The target was the UPF0102 protein SAMN05216203_2592 from Gammaproteobacteria: MDAREGSQRKPAQGPTSKAVGNHAEAVAARYLQSKGVTITDRNVYSRGGEIDLIGRDGDTLVFFEVRFRKSGSLTDGAESIGWRKQQRLLRAATYYLHRHQLWNCNCRIDVIAIAPGDTSKYRVRWIRNAIQATT

The starting design was a 71-residue minibinder: MSIKEDLIELYKSFKEMLKLFKKKGIHFLKEEKEIEKAMKKAIKNGSFEETFDELMDAIVKLMLELFKSQQ

Predicted starting complex, target first:
């Protein structure tokens, strides 16, 4: 699977599987690279948690959560992630900054929402600053 | 790296973050005191995993304040 290679076969729509998640992540990585993001890490597992993708958007370090949406959830419903997932992402990102001594850099947490498109291609939404302070 | 060693390094990271906020005039004196007490307890009784979670929670709070300052 590779977004640069043109159209891609839709992932399976049945029960969620590891293959679907891996495919969506690869689509997200290719999309981000086409937008000028330098992907520096993938599938990071640590004492702080998991991070799908990490990259640089200009001088900003960005932690990406990749989400695959069912075909019936194509539009505005992709903009938020639940509080529990937000906390897990914050914890994982925080630990990454700790391990890499990156406390003094600009950083942010984004969501890449992926859904099936009309022509066997995928629809990708890049949701910047997906985790924001609540107060 | 052992949980004890990681905790000690994480505490250094916590202090680094406090220095960054101090440059902005922002102080977390209560959190600093609480974490210092937790670190002493962990060293005495070996509660490294519990203290690691406490320290991570504190740093996440500081991280949220950092996100606010960047918006």

The site centered on the target helix running through Leu90, Arg91, Thr94, Tyr95, Leu97 and His98, flanked by loop residues Arg47 and Trp103 and strand residues Cys107 and Ile109. The binder met it with helix 1 (positions 3 to 20 in these trials) and helix 3 (positions 52 to 68). All structures and outcomes here were model predictions, and none was tested experimentally.

Each trial mutated the template, meaning the best design so far. Mutated residues always belonged to the binder, and the residues they touched belonged to the target.

## Trial 1: M17F+F52W

Met17 lay against Trp103, and Phe52 against Arg47 and Tyr95. Carrying M17F+F52W, the modelled complex appeared as stable as the template's. Both new rings kept the same partners, suggesting room for extra bulk but no net reward from this pair.

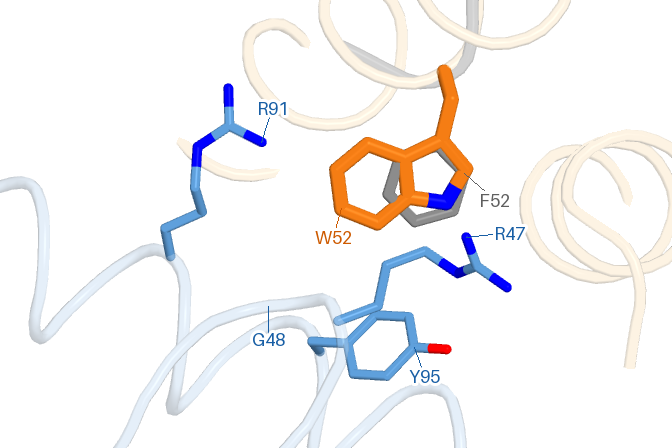
F52W beside target Arg47, Arg91 and Tyr95, with the old side chain gray, the new one orange and target residues blue. Here and below, any dashes link polar atoms that lie close in one sampled model; the discussion ignores those that don't recur across predictions.

## Trial 2: L10A+L64V

Leu10 rested on His98, and Leu64 on Leu90. Once the binder took on L10A+L64V, the predicted result was a large loss of binding. Ala10 hardly reached His98, and Val64 traded Leu90 for Ala133. Shortening both side chains probably left the target helix poorly covered.

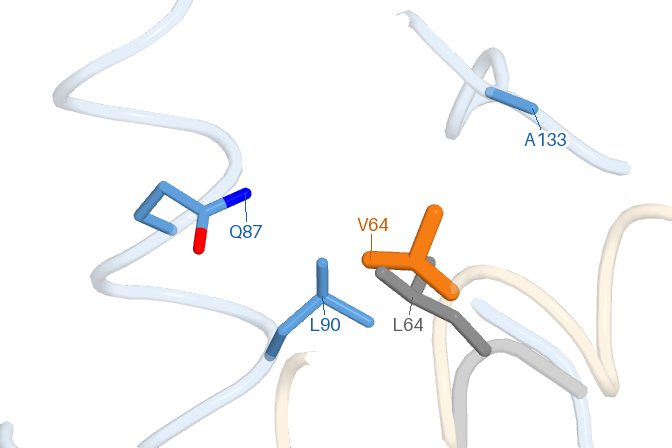
L64V with target Gln87, Leu90 and Ala133.

## Trial 3: D53E+E54K

Asp53 formed a salt bridge with Arg91, while Glu54 had no lasting contact. As I read the prediction, D53E+E54K was a non-event for binding. Glu53 kept the bridge and Lys54 stayed clear of the target. The binder's Asp57 lost its own bridge to Arg91, so one acidic partner may have been enough.

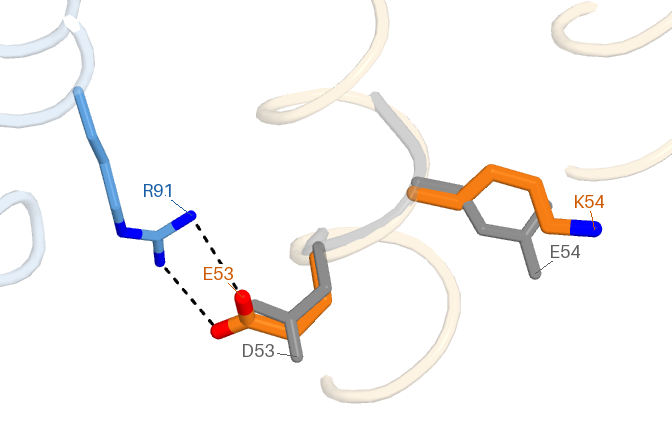
D53E+E54K with target Arg91.

## Trial 4: D6L+Q71N

Asp6 made a salt bridge to Arg47 and hydrogen bonds to Tyr95 and His98, whereas the terminal Gln71 only grazed Ala133. With D6L+Q71N, the computed interaction was much weaker than the template's. Leu6 touched only Tyr95, Asn71 held nothing, and the binder's Met1 and Ile3 let go of Arg47. The likelier cause was position 6, since leucine can supply neither charge nor side-chain hydrogen bonds.

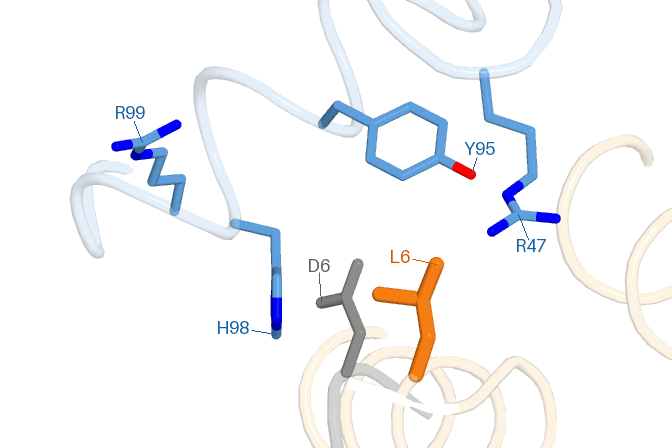
D6L with target Arg47, Tyr95, His98 and Arg99.

## Trial 5: S13H+L20Y

Ser13 hydrogen-bonded to His98 and Trp103, and Leu20 touched Asn104. Carrying S13H+L20Y, the complex was predicted to be about as stable as before. His13 leaned on Trp103 without those bonds, and Tyr20 made no steady contact. A new salt bridge from binder Asp6 to target Arg99 may have compensated.

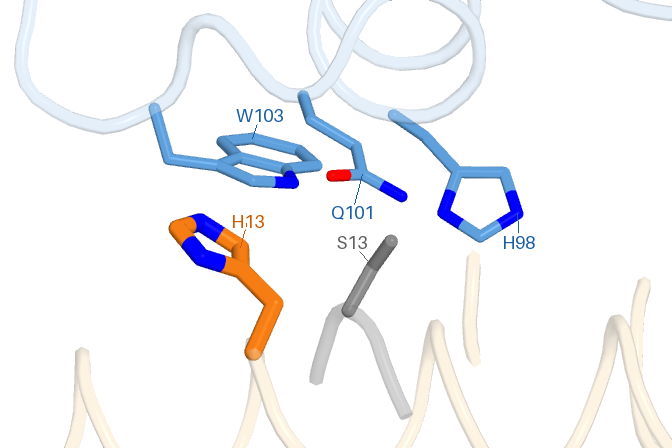
S13H with target His98, Gln101 and Trp103.

## Trial 6: L20I+M63L

Leu20 sat against Asn104, and Met63 against Leu97. When the binder took on L20I+M63L, predicted binding improved, and this became the template. Ile20 reached Trp103, while Leu63 covered Thr94 as well as Leu97. Branched, less flexible leucine plausibly fitted this hydrophobic patch better than methionine, though either mutation could have contributed.

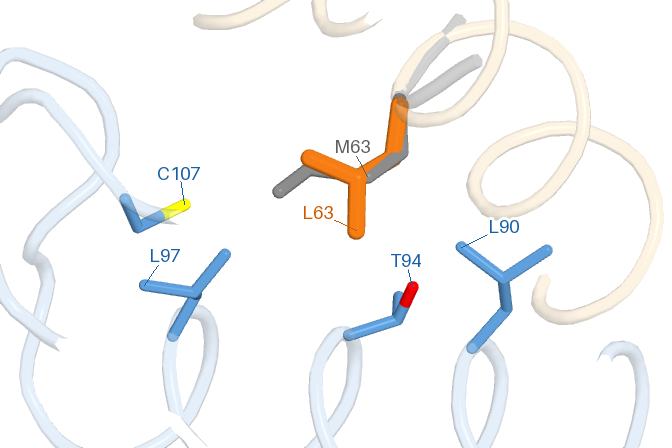
M63L with target Leu90, Thr94, Leu97 and Cys107.

## Trial 7: E9M+I20R

Glu9, in helix 1, brushed His98, and Ile20 lay on Trp103. To my eye, E9M+I20R was neutral for predicted binding. Met9 settled against His98 and Gln101, while Arg20 only skimmed Trp103 and Asn104. Either the gain offset the loss, or neither position mattered much.

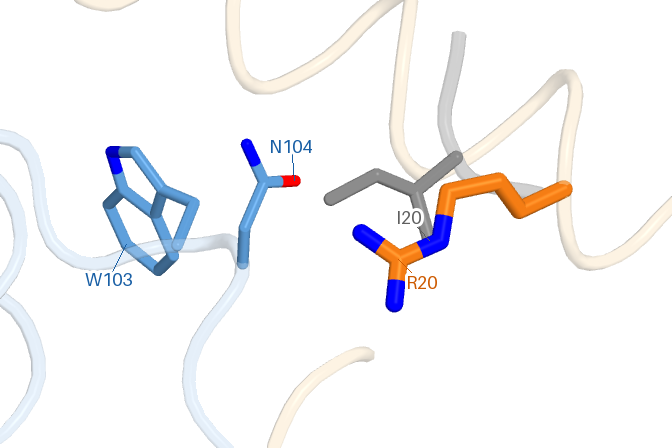
I20R with target Trp103 and Asn104.

## Trial 8: F52I+L63M

Phe52 spanned Arg47 and Tyr95, and Leu63 covered Thr94 and Leu97. With F52I+L63M, the modelled interaction was far weaker than the template's. Met63 kept both partners, but Ile52 reached only Arg47. A flat ring probably suited the arginine and tyrosine better than a short branched chain, although reversing M63L may also have cost something.

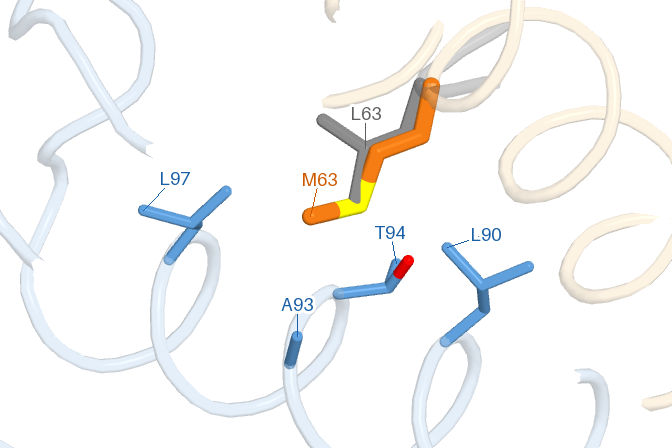
L63M with target Leu90, Ala93, Thr94 and Leu97.

## Trial 9: I3L+F67Y

Ile3 touched Arg47, and Phe67 nestled among Leu90, Cys107, Arg108 and Ile109. Carrying I3L+F67Y, the computed complex appeared less stable than the template's. Leu3 kept its contact. Tyr67 hydrogen-bonded to Asn129 but retained only Cys107 of the old partners, suggesting that the hydroxyl drew the ring out of a largely nonpolar pocket.

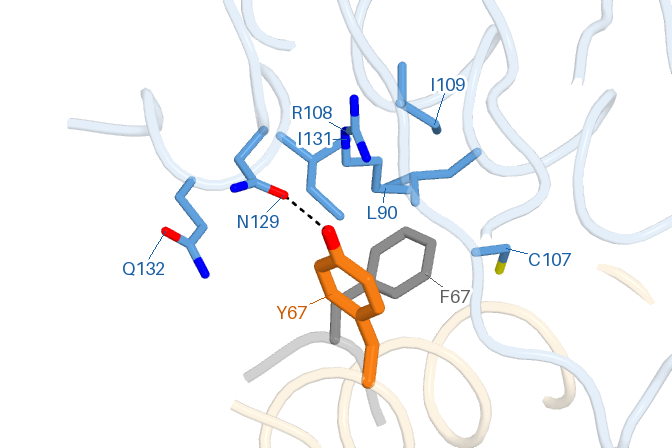
F67Y with target Leu90, Cys107, Ile109 and Asn129.

## Trial 10: L10A+F67K

Leu10 covered His98, and Phe67 filled the pocket between Leu90 and the target strand. Giving the binder L10A+F67K brought a steep predicted loss of binding. Ala10 again fell short of His98. Lys67 hydrogen-bonded to Asn129 and the Cys107 backbone, which apparently could not repay the hydrophobic packing lost at the two positions.

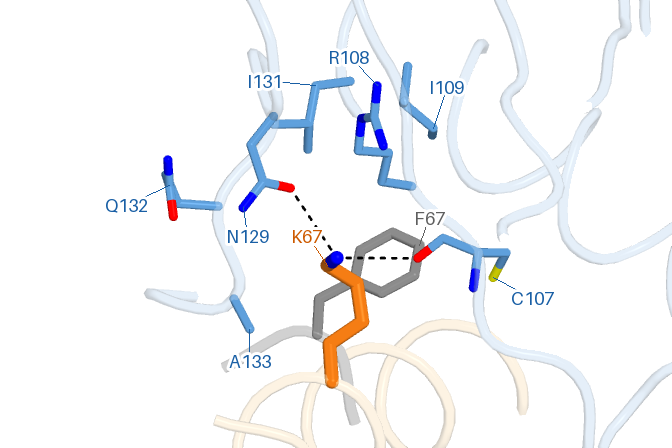
F67K with target Cys107, Ile109 and Asn129.

## Trial 11: L10Y+M17Y

Leu10 contacted His98, and Met17 contacted Trp103. The way I saw it, L10Y+M17Y left predicted binding where it was. Tyr10 reached both Tyr95 and His98, and Tyr17 stayed on Trp103, but binder Asp6 lost its hydrogen bond to Tyr95. Position 10 seemed to tolerate growing better than shrinking.

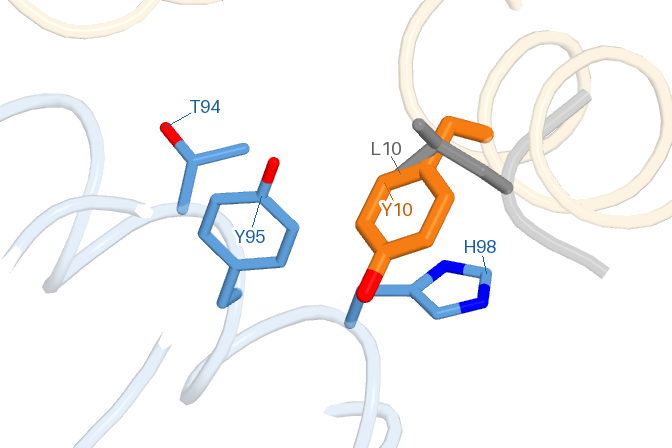
L10Y with target Thr94, Tyr95 and His98.

## Trial 12: F52W+I59L

Phe52 lay on Arg47 and Tyr95, and Ile59 on Thr94 and Trp103. Carrying F52W+I59L, the binder formed a stronger predicted interaction, and this became the template. Both residues kept their partners, while binder Gln70 gained contact with Asn106 and a hydrogen bond to the Cys107 backbone.

Those Gln70 contacts had also appeared in trial 11 without benefit, so the contacts alone did not explain the gain. F52W had been part of a neutral pair in trial 1, which hinted at a better fit from Leu59 or from the combination.

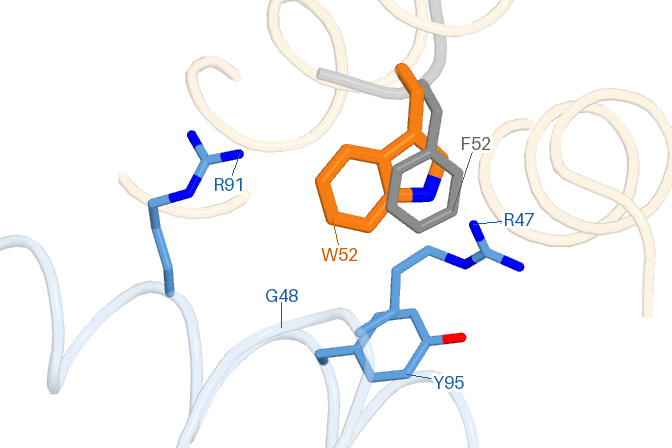
F52W with target Arg47, Gly48, Arg91 and Tyr95.

## Trial 13: I20L+K68R

In this template, Ile20 touched Trp103 and Asn104, and Lys68 touched Ala133 and Thr135. With I20L+K68R, the modelled complex appeared equally stable. Leu20 kept both partners, and Arg68 kept Ala133. Restoring leucine at no apparent cost hinted that M63L had mattered more in trial 6.

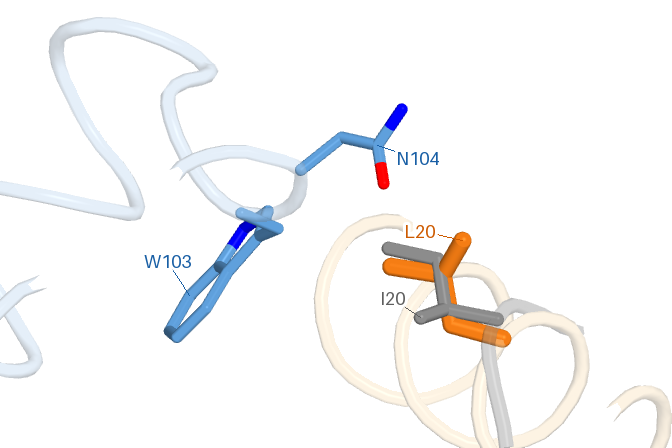
I20L with target Trp103 and Asn104.

## Trial 14: D6L+L10M

Asp6 tied together Arg47, Tyr95 and His98, with Leu10 also on His98. When the binder took on D6L+L10M, the expected result was a loss of binding. Met10 reached Tyr95 and His98, but Leu6 held only Tyr95, and binder Trp52 and Met56 came away from that tyrosine. Extra packing at position 10 apparently could not replace the aspartate's polar network.

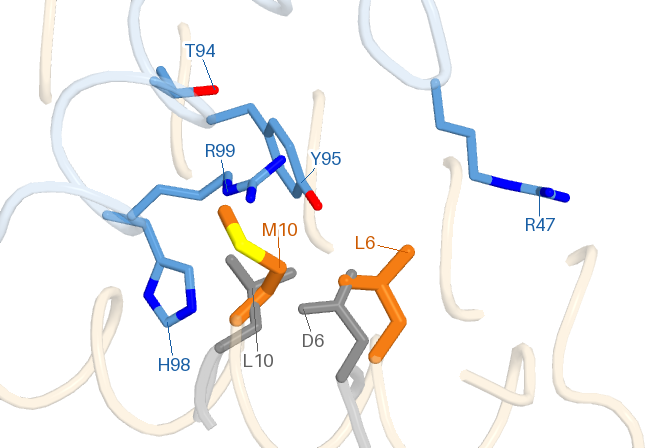
D6L+L10M with target Arg47, Tyr95 and His98.

## Trial 15: I3A+W52Y

Ile3 leaned on Arg47, and Trp52 on Arg47 and Tyr95. On my reading, I3A+W52Y made no real difference to predicted binding. Ala3 lost contact, Tyr52 kept only Arg47, and binder Glu49 gained a salt bridge to that arginine. Ile52 had also lost Tyr95, so having a ring here may have mattered more than that particular contact.

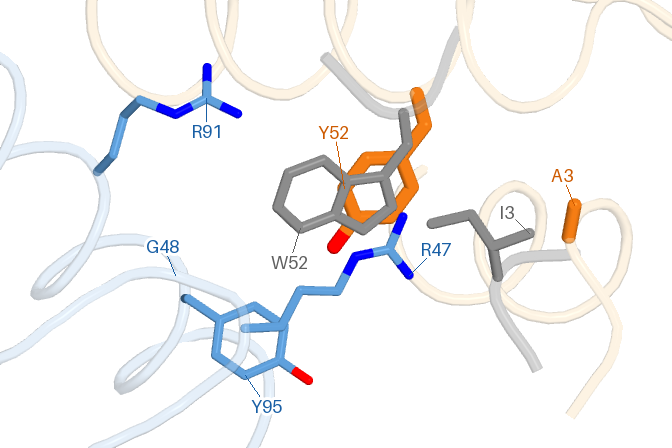
I3A+W52Y with target Arg47, Arg91 and Tyr95.

## Trial 16: D6T+L59I

Asp6 bonded to Arg47, Tyr95 and His98, while Leu59 sat on Thr94 and Trp103. With D6T+L59I, the computed interaction was weaker than the template's. Thr6 made no lasting contact, so a neutral hydroxyl seemed a poor substitute for a carboxylate. Ile59 kept both partners, though undoing I59L may have added to the loss.

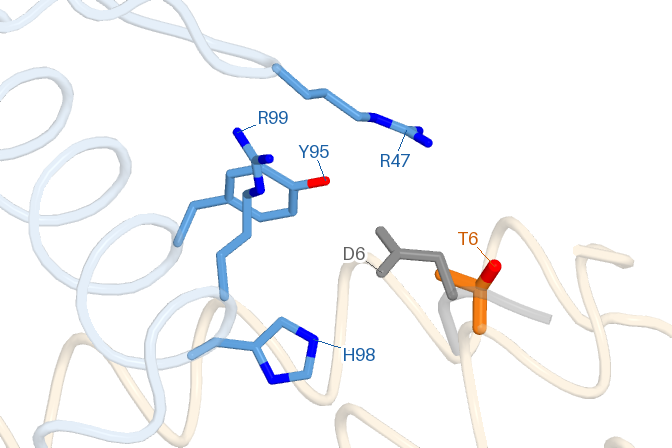
D6T with target Arg47, Tyr95, His98 and Arg99.

## Trial 17: D53M+F67H

Asp53 paired with Arg91, and Phe67 occupied the pocket lined by Leu90, Cys107, Arg108 and Ile109. Carrying D53M+F67H, the predicted complex appeared less stable than the template's. Met53 touched Arg91 without a salt bridge, and the smaller, more polar His67 reached only Cys107. Both changes could have hurt.

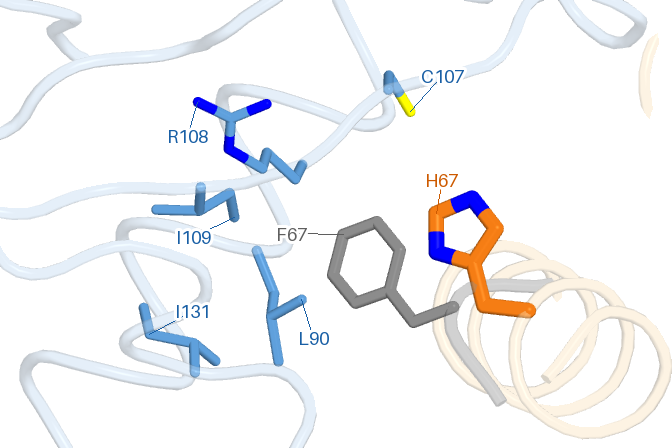
F67H with target Leu90, Cys107, Arg108 and Ile109.

## Trial 18: I3A+F67I

Ile3 rested on Arg47, and Phe67 sat in its pocket by the target strand. Giving the binder I3A+F67I produced no appreciable change in predicted binding. Ala3 again lost Arg47, while Ile67 held Cys107 and Ile109. Tyrosine, lysine and histidine had all lost Ile109, so the pocket seemed to need a nonpolar side chain more than an aromatic one.

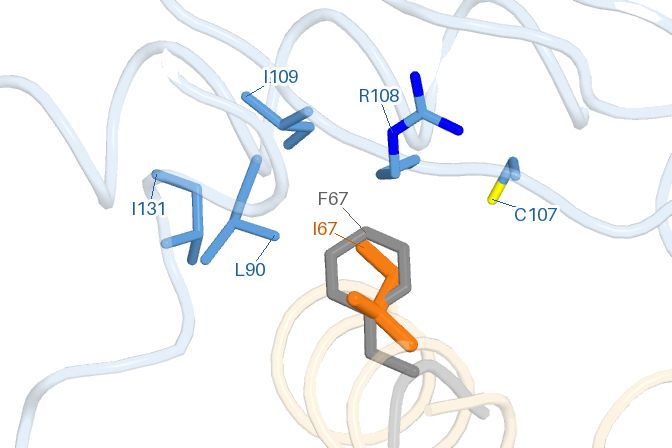
F67I with target Leu90, Cys107, Arg108 and Ile109.

## Trial 19: D6K+L59A

Asp6 engaged Arg47, Tyr95 and His98, and Leu59 bridged Thr94 and Trp103. As I saw it, D6K+L59A was a predicted loss for binding. Lys6 found no steady partner, and Ala59 scarcely reached Thr94. A positive charge near Arg47 and a gap beside Trp103 were both plausible causes.

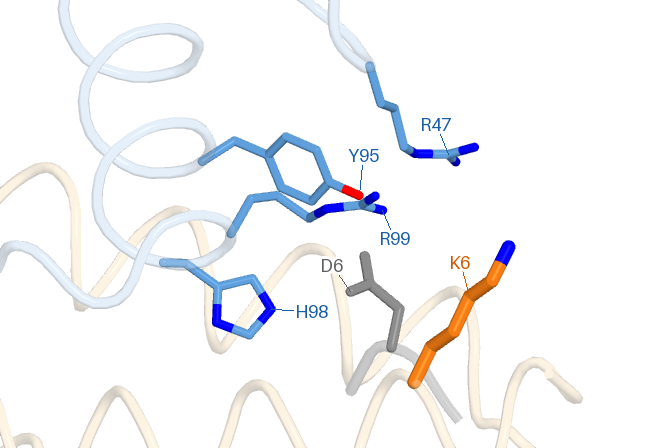
D6K with target Arg47, Tyr95, His98 and Arg99.

## The best design and what the target favored

The best design came from trial 12 and carried L20I+F52W+I59L+M63L. It had a confidently modelled interface and was predicted to bind better than the start.

Its sequence was: MSIKEDLIELYKSFKEMLKIFKKKGIHFLKEEKEIEKAMKKAIKNGSFEETWDELMDALVKLLLELFKSQQ

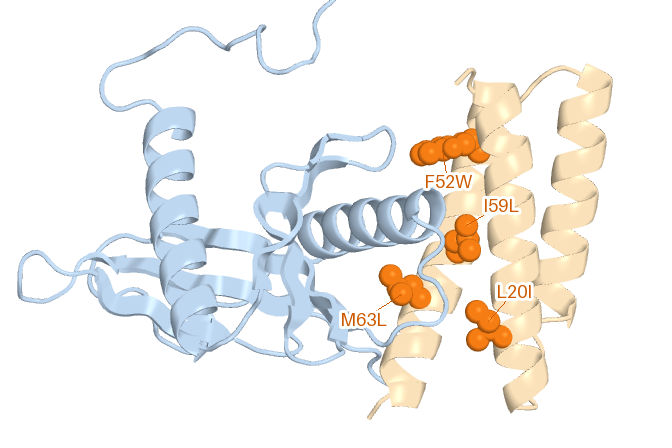
The whole final complex, with the target pale blue, the binder pale orange and side chains that differ from the start as orange spheres.

The predictions favored a hydrophobic core with charged anchors at its edge, though paired mutations made every single-position preference an inference. On binder helix 1, they favored aspartate at position 6, facing target Arg47, Tyr95 and His98, and a sizeable residue such as leucine or tyrosine at 10 to cover His98. On helix 3, they favored a ring at 52 against Arg47, an acid at 53 for Arg91, leucines at 59 and 63 over Thr94, Leu97 and Trp103, and phenylalanine or isoleucine at 67 against Cys107 and Ile109. Binder positions 3, 13, 17 and 20 were more forgiving.

The changes to avoid, by the same predictions, were replacing Asp6, trimming position 10 to alanine and putting a polar group at 67, even one that gained hydrogen bonds. Isoleucine at 52, alanine at 59 and valine at 64 were also suspect, each having appeared only in a pair with weaker predicted binding.